Client: I want to understand a patch on a DUF4926 domain-containing protein from Cyanophyceae: a stretch of strands, rich in acidic side chains with greasy ones between them, and the loops at its edge. A 74-residue minibinder, two helices joined by a loop, covers it. Here are the sequences.
Target: MKPEVFDVVELLEDMPARNLKLGMQGTILEDYGTAYEVEFADDHGATIEMLALKPDQFVVVWRSVTQSWLPVSDQVAAIVEQLPDDRRKQVFEYARSLWSQNKLEKALQ
Starting binder: MSEEEKKRMLKAALAFLRNQLLLIFRERLEELREEKAKKGEGRVTEDEVREVWRELQKWYDKQVEEVIKAFEKQ

Predicted structure:
């Protein structure tokens, strides 16, 4: 799925030189083709930072087109699509572990 | 006015200002694109995008400050 202007994205890496941390959310302001201009703001809307990010540096969390949040499952899929096969297998193994824990918790109710 | 009502109204006013900033920004970028296309100057550059935003940010930051002050007076 292609990021679009005014989508909200979440940073997938720390960028200490820019005072940005993994998990901070920003807004796409322009599409440069191979990169996107993203603006990060504080709680009052004042710009903290504005920079070009590549698609592998963020995940879309809110879509302007639909005016809705992206389901977490779609966010995970977007990240997994950029991982090598050994990392994809690790994600699957962790998901399977959580599934087993959830089934056990239901059985104990 | 209760403190909860003041906070809700402040958030609504700030959200309105943010939305206006975004709309004006896109309008200014579209105008710049049209100007450059007429002159055959190619795409809007990263530096141009940031300069347009920085100009608007000065206005926006001032508006945010004034809105906050107005709500603090209540």
């Amino acid at each position: 799925m292609k990021p679009e202007v005014f989508d909200v994205v979440e940073l997938l890496e720390d960028m200490p030189a820019r005072n940005l941390k993994l998990g901070m959310q920003g807004t796409i302001l322009e599409d440069y083709g191979t990169a996107y201009e993203v603006e990060f703001a504080d709680d009052h809307g004042a710009t903290i930072e504005m920079l070009a990010l590549k698609p592998d540096q963020f995940v879309v969390v809110w879509r302007s087109v639909t005016q809705s949040w992206l389901p977490v499952s779609d966010q995970v899929a977007a990240i997994v699509e950029q991982l090598p096969d050994d990392r994809r297998k690790q994600v699957f193994e962790y998901a399977r572990s959580l599934w087993s824990q959830n089934k056990l918790e239901k059985a104990l109710q | 006015m209760s403190e909860e009502e003041k906070k809700r109204m402040l958030k609504a006013a700030l959200a309105f200002l943010r939305n206006q900033l975004l709309l004006i920004f896109r309008e200014r970028l579209e105008e710049l694109r049209e100007e450059k296309a007429k002159k055959g100057e190619g795409r809007v550059t990263e530096d141009e995008v940031r300069e347009v935003w920085r100009e608007l940010q000065k206005w926006y930051d001032k508006q945010v400050e004034e809105v906050i002050k107005a709500f603090e007076k209540q």

Consultant: On the target, the strand residues are Phe6, Leu29, Glu30, Asp31, Glu37, Glu39, Ala41, Met50, Leu51 and Ala52; the loops add Tyr32, His44, Gly45, Ala46 and Thr47. The binder's helix 1 lies over Phe6, Leu29 and Glu30, while helix 2 runs from Tyr32 past Glu37 to His44. Every structure and every verdict on binding here is a model's reasonable guess, not a measurement.

Client: Start with helix 2 of the binder. Is the Glu46Ile/Arg50Gln mutant worth pursuing for binding?

Consultant: No, it is predicted to bind far worse, so the start remains the running best. There, Glu46 packs against target Tyr32, and Arg50 packs on Glu37 and forms a salt bridge with it. The mutant has no reliable predicted pose, so its new contacts can't be read. Neutral Gln50 cannot keep that salt bridge, which probably hurts, though the two changes aren't separated.

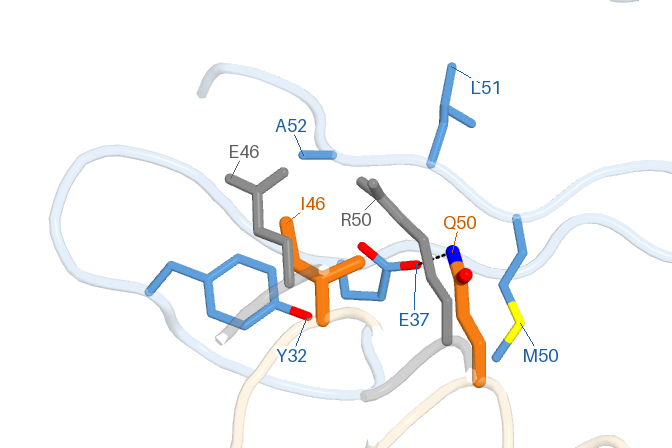
Close-up of Glu46Ile/Arg50Gln, with the old side chains in gray, the new ones in orange and the target's Tyr32, Glu37, Met50, Leu51 and Ala52 in blue. In every panel, a dashed line is a polar contact in that particular model; the text goes by what most predictions agree on, which may be fewer bonds.

Client: Tag Leu23Met/Arg26Lys/Arg33Lys/Glu46Pro, three changes in helix 1 and one in helix 2: better, worse or tie?

Consultant: Better, by prediction, and all four changes carry forward in the new running best. Met23 now packs on target Phe6, where Leu23 had no steady contact. Lys26 still packs on Phe6 but gives up Arg26's packing on Val5, its salt bridge with Glu30 and its H-bond to the backbone of Leu29. Lys33 keeps the salt bridge with Glu30, and Pro46 still packs on Tyr32. More is lost than gained, so the contacts don't explain the improvement.

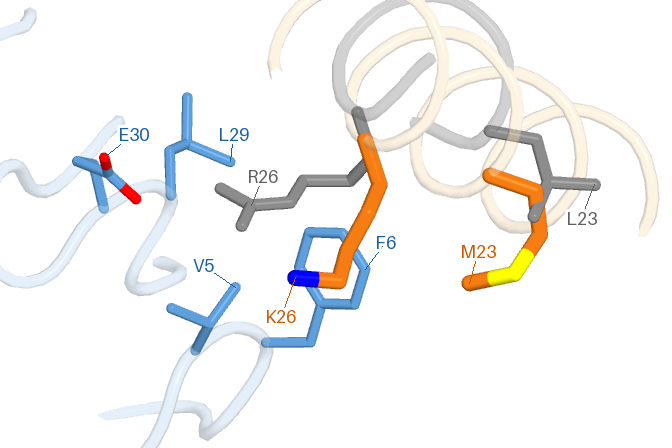
Close-up of Leu23Met and Arg26Lys beside the target's Val5, Phe6, Leu29 and Glu30.

Client: Is binding better or worse with Leu29Trp/Pro46His, one change in each helix?

Consultant: Worse, and by a large margin in the model; the running best stands. Leu29 packs on target Glu30, and Trp29 H-bonds to it instead. His46 leaves Tyr32 to pack on and H-bond to Glu37. Phe25 and Val44 even gain packing, on Phe6 and Glu30. The listed contacts don't account for so large a loss.

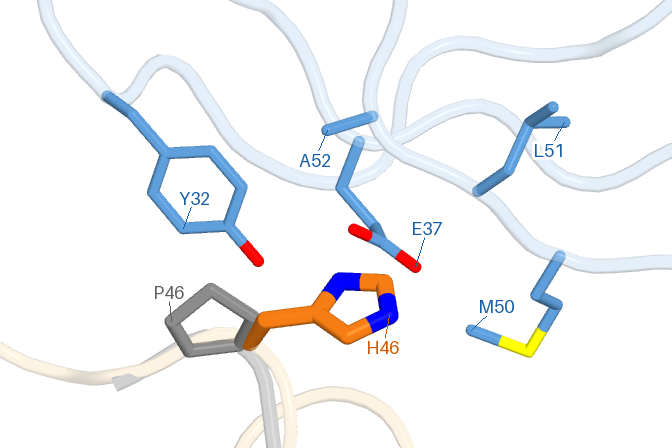
Close-up of Pro46His near the target's Tyr32, Glu37, Met50, Leu51 and Ala52.

Client: Staying in helix 1, is Lys26Gln/Leu29Phe worth pursuing?

Consultant: No, the expected binding is far worse, and nothing carries forward. In the running best, Lys26 packs on Phe6 and Leu29 on Glu30. The mutant's pose is too uncertain to show what replaces them. Gln26 loses a positive charge near an acidic surface, which may contribute, but Leu29Phe could equally be responsible.

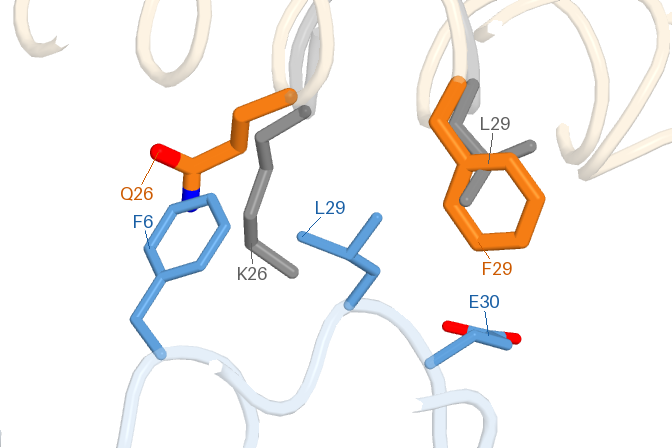
Close-up of Lys26Gln and Leu29Phe with the target's Phe6, Leu29 and Glu30.

Client: Tag Arg18Glu/Leu22Ile/Lys26Leu/Arg43Lys, three changes in helix 1 and one in the loop.

Consultant: Worse, with a large predicted drop, so the running best is kept. Arg18 forms a salt bridge with target Glu39 and an H-bond to Thr27; Leu22 and Lys26 pack on Phe6; Arg43 only grazes Asp31 and Tyr32. The mutant's own pose isn't dependable. Glu18 would set negative against negative at Glu39, a likely part of the problem, but four changes came together.

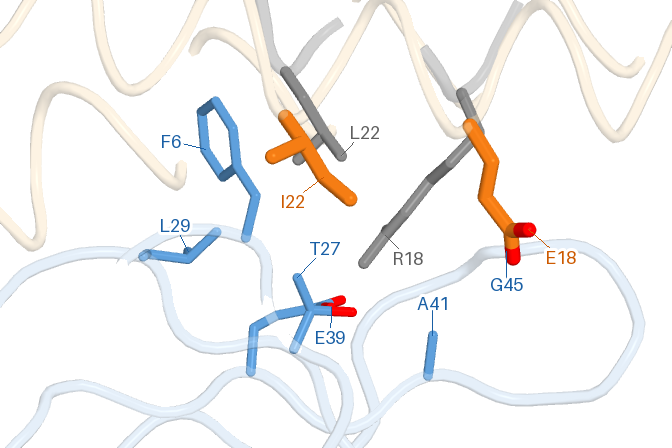
Close-up of Arg18Glu and Leu22Ile, laid onto the earlier design's pose, with the target's Phe6, Thr27, Leu29, Glu39, Ala41 and Gly45.

Client: Is binding better or worse with Arg18Lys/Glu48Asp/Trp53Tyr/Gln57Asn, mostly in helix 2?

Consultant: Worse, the model suggests, so the running best stays put. Lys18 keeps the Glu39 salt bridge and swaps its Thr27 H-bond for one to the backbone of Gly45, where it also packs. Position 48 has no steady contact either way. Tyr53 still packs on Leu29, Glu39 and Met50, but its H-bond goes to Glu39 rather than Thr47. Asn57 keeps its H-bond to Thr47, and Tyr60 gains one to the backbone of His44. Tyr53's smaller ring may fill the site less well, but that isn't isolated.

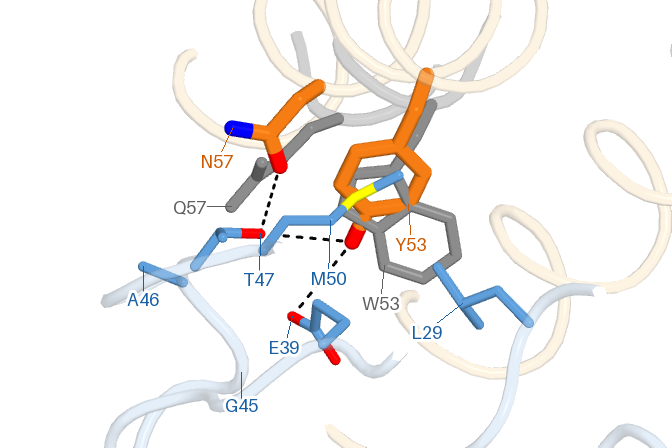
Close-up of Trp53Tyr and Gln57Asn near the target's Leu29, Glu39, Gly45, Ala46, Thr47 and Met50.

Client: Is Lys7Glu/Arg18Lys, both in helix 1, worth pursuing?

Consultant: Yes, it is predicted to bind better, and both changes join the running best. Position 7 has no steady target contact before or after. Lys18 keeps the salt bridge with Glu39 and trades Thr27 for the backbone of Gly45, while Tyr60 H-bonds to the backbone of His44. So Arg18Lys need not be what spoiled the previous mutant. Retaining the positive charge opposite Glu39 probably lets the swap be tolerated; which change brings the gain is unclear.

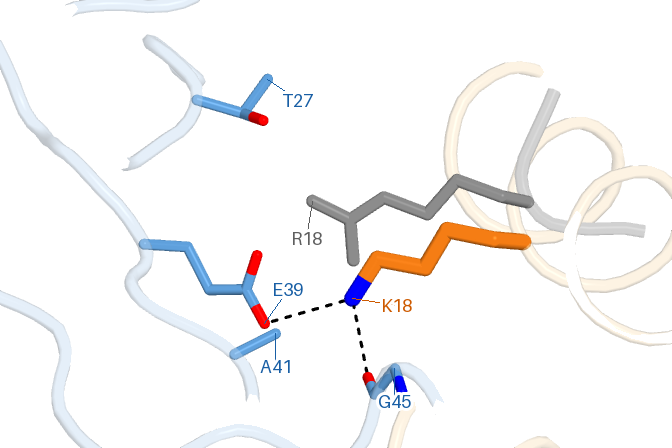
Close-up of Arg18Lys with the target's Thr27, Glu39, Ala41 and Gly45.

Client: Tag Leu32Phe/Lys73Ala, one change in helix 1 and one near the end of helix 2.

Consultant: Better, according to the prediction, and both changes carry forward. Neither position steadily touches the target, before or after. Elsewhere, Arg50 gains packing on Met50, while Arg43 loses an H-bond to the backbone of Asp31. Those small shifts don't clearly explain the gain.

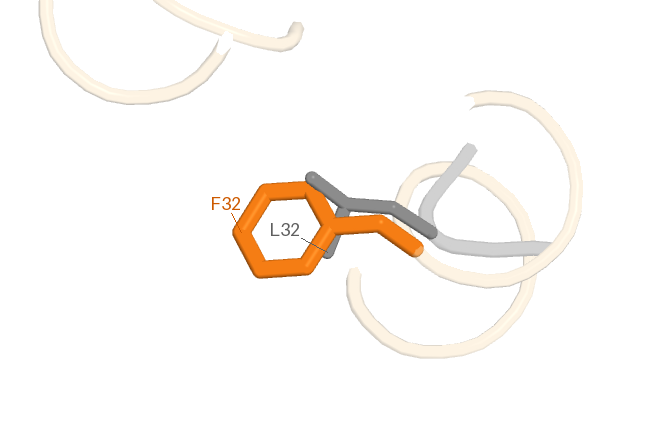
Close-up of Leu32Phe, with no target residue near enough to be drawn.

Client: Is binding to the target worse or better with Gln57Asn/Gln63Glu, both in helix 2?

Consultant: Neither; it is modelled as about the same, and the running best is unchanged. Gln57 H-bonds to target Thr47, which Asn57 only brushes, perhaps because its side chain is shorter. Position 63 has no steady contact in either form. Arg50 also loses its packing on Met50, yet the prediction barely moves.

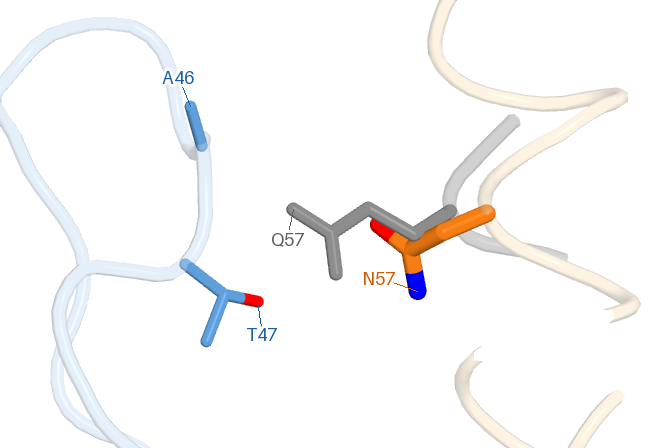
Close-up of Gln57Asn beside the target's Ala46 and Thr47.

Client: Is Phe25Tyr/Trp53Phe, one aromatic swap in each helix, worth pursuing?

Consultant: Not for binding; the computed result is about level, so neither change is adopted. Tyr25 keeps Phe25's packing on Leu29, adds packing on Phe6 and H-bonds to the backbone of Leu29. Phe53 still packs on Leu29, Glu39 and Met50 but drops Trp53's H-bond to Thr47, as it has no polar group to make it. Val44 gains packing on Glu30, and Gln57 gains an H-bond to the backbone of Gly45. Gains and losses may simply offset each other.

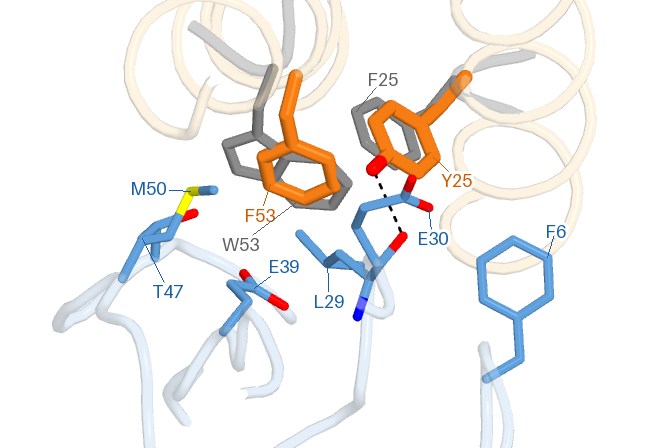
Close-up of Phe25Tyr and Trp53Phe with the target's Phe6, Leu29, Glu30, Glu39, Thr47 and Met50.

Client: Tag Arg43Leu/Val44Gly/Asp61Ser/Ile68Val, two changes in the loop and two in helix 2.

Consultant: Worse, as predicted, and the running best holds. These are edge contacts: Arg43 grazes Asp31 and Tyr32, Val44 grazes Glu30, Asp61 grazes Ala46 and Ile68 grazes His44. Only Val68 keeps its light touch. Losing Arg43's positive charge near Asp31 may matter, but the four changes can't be told apart.

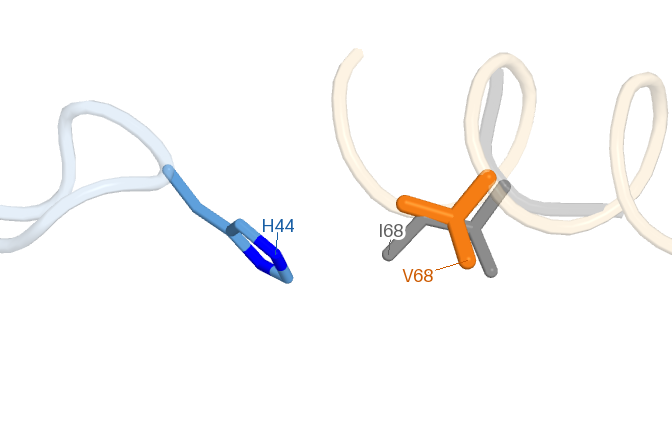
Close-up of Ile68Val near the target's His44.

Client: Is binding better or worse with Lys18Arg/Phe32Leu/Trp53Tyr/Val64Ala? The first two restore the starting residues.

Consultant: Worse, with a large expected loss, so Lys18 and Phe32 stay. Arg18 holds the Glu39 salt bridge but loses the H-bond to the backbone of Gly45. Position 32 still touches nothing steadily, and Ala64 loses a faint touch on His44. Tyr53 again keeps the packing and moves its H-bond from Thr47 to Glu39, while Gln57 gains packing on Thr47. Tyr53's smaller ring is again a suspect, not a proven cause.

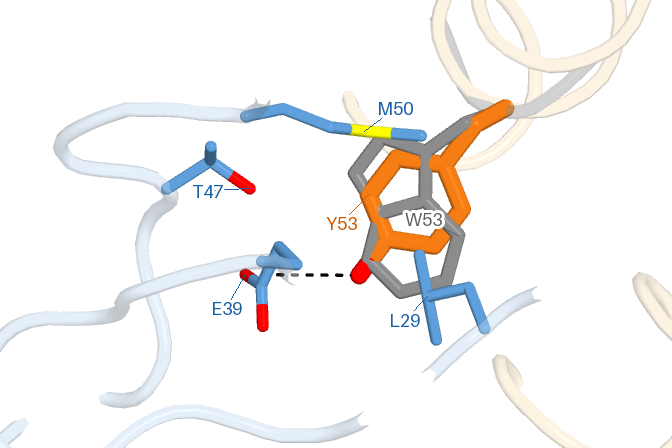
Close-up of Trp53Tyr with the target's Leu29, Glu39, Thr47 and Met50.

Client: Is Phe25Tyr/Gln57Asn worth pursuing?

Consultant: Not for binding; the model puts it about even with the running best, which stays. Tyr25 again adds packing on Phe6 and an H-bond to the backbone of Leu29. Asn57 again only brushes Thr47, Arg50 loses its packing on Met50, and Val44 packs on Glu30. Tyr25's extra polar contact may offset what Asn57 gives up.

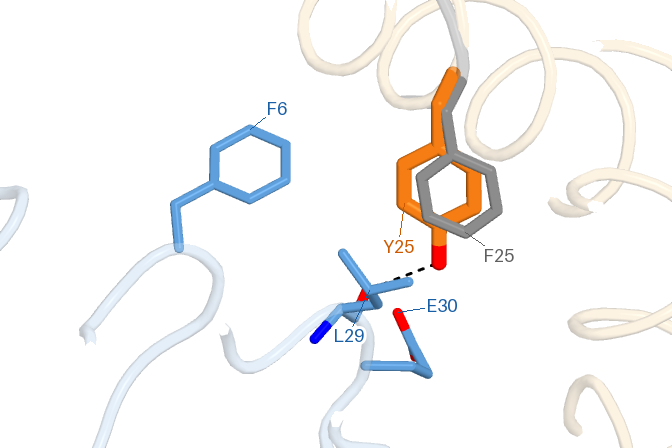
Close-up of Phe25Tyr with the target's Phe6, Leu29 and Glu30.

Client: Tag Phe25Tyr/Leu56Val, the second change being in helix 2.

Consultant: Worse, in the model's estimate, so neither is kept. Tyr25 makes the same added contacts as before, and position 56 has no steady target contact with either residue. Since Phe25Tyr sits in two mutants that come out level, suspicion falls on Leu56Val, but the contacts show no reason.

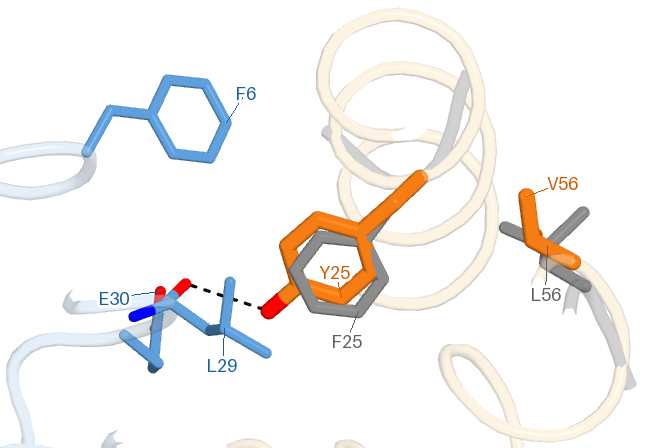
Close-up of the Phe25Tyr/Leu56Val mutant with the target's Phe6, Leu29 and Glu30.

Client: With Phe25Asn/Lys26Trp/Lys33Leu/Val49Thr, three changes in helix 1 and one in helix 2, is binding worse or better?

Consultant: Worse, by a wide predicted margin; the running best remains. It has Phe25 packing on Leu29, Lys26 on Phe6, Val49 on Glu30 and Tyr32, and Lys33 in a salt bridge with Glu30. The mutant's pose is unreliable, so no replacements can be named. Uncharged Leu33 cannot keep that salt bridge, a plausible share of the damage among four changes.

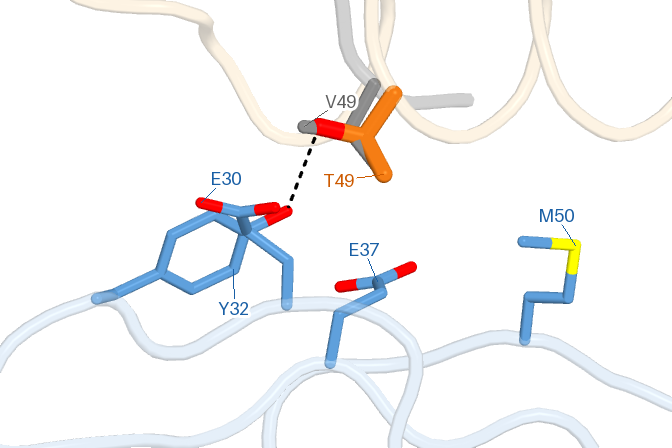
Close-up of Val49Thr near the target's Glu30, Tyr32, Glu37 and Met50.

Client: Is Arg50Gln/Asp61Glu, both in helix 2, worth pursuing?

Consultant: No, it is predicted to bind far worse, and the running best is unchanged. Gln50 still packs on Glu37 and Met50 and H-bonds to Glu37, but the salt bridge is gone. Glu61 loses a faint touch on Ala46, and Val44 gains packing on Glu30. Losing the charge pairing at Glu37 is the likeliest reason, though Asp61Glu came with it.

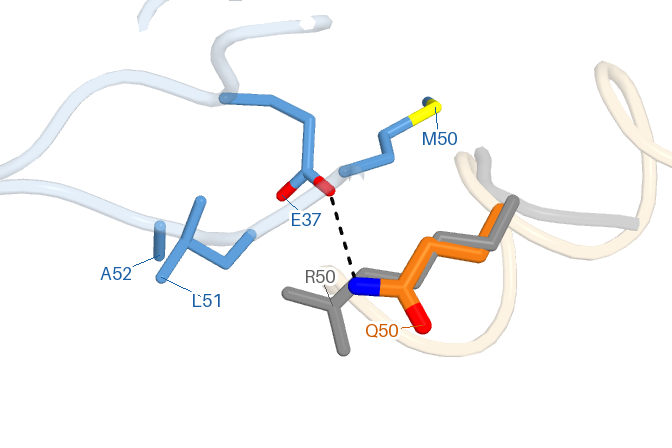
Close-up of Arg50Gln with the target's Glu37, Met50, Leu51 and Ala52.

Client: Which design comes out on top, then?

Consultant: The one carrying Lys7Glu, Arg18Lys, Leu23Met, Arg26Lys, Leu32Phe, Arg33Lys, Glu46Pro and Lys73Ala. It is predicted to bind far better than the start.
Final binder: MSEEEKERMLKAALAFLKNQLLMIFKERLEEFKEEKAKKGEGRVTPDEVREVWRELQKWYDKQVEEVIKAFEAQ

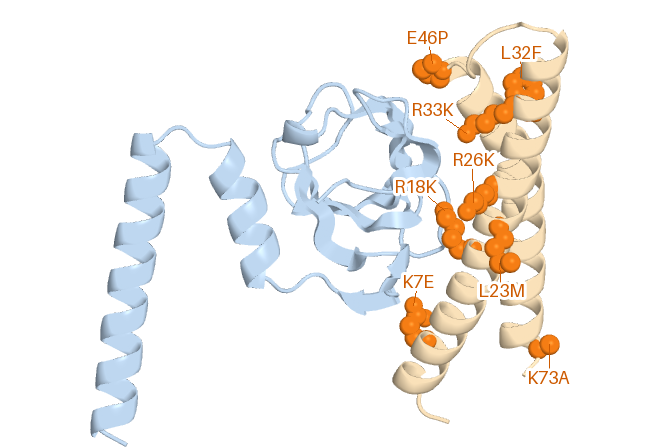
The whole final complex, target in pale blue and binder in pale orange, with the side chains that differ from the start as orange spheres.

Client: So what does this target want from a binder?

Consultant: The predictions favor positive charge facing the acidic strands. Arg50 pairs with Glu37, and both mutants with Gln there fall far behind. Position 18 pairs with Glu39 as Lys or Arg, and position 33 with Glu30 likewise; avoid Glu at 18 and Leu at 33, though each was tried only in a group. Lys26 packs on Phe6, and the mutants with Gln, Leu or Trp there all do much worse.

Between the charges, it wants greasy and aromatic side chains. Keep Leu22 on Phe6, Val49 on Glu30 and Tyr32, and an aromatic at 25 over Leu29, where Phe and Tyr look interchangeable. Trp53 is the safest choice over Leu29, Glu39 and Met50: Phe comes out level alongside Phe25Tyr, while both mutants with Tyr lose ground. Keep Leu29 and Pro46 too, since bulkier aromatics at 29 and Ile or His at 46 appear only in much weaker mutants.

At the loops, Tyr60 suits Gly45 and the backbone of His44, and Leu14 packs on His44; neither was varied. Gln57 reaches Thr47, but Asn seems tolerated. Positions without target contact still deserve care, because changes there accompany both gains and losses that the contacts can't explain.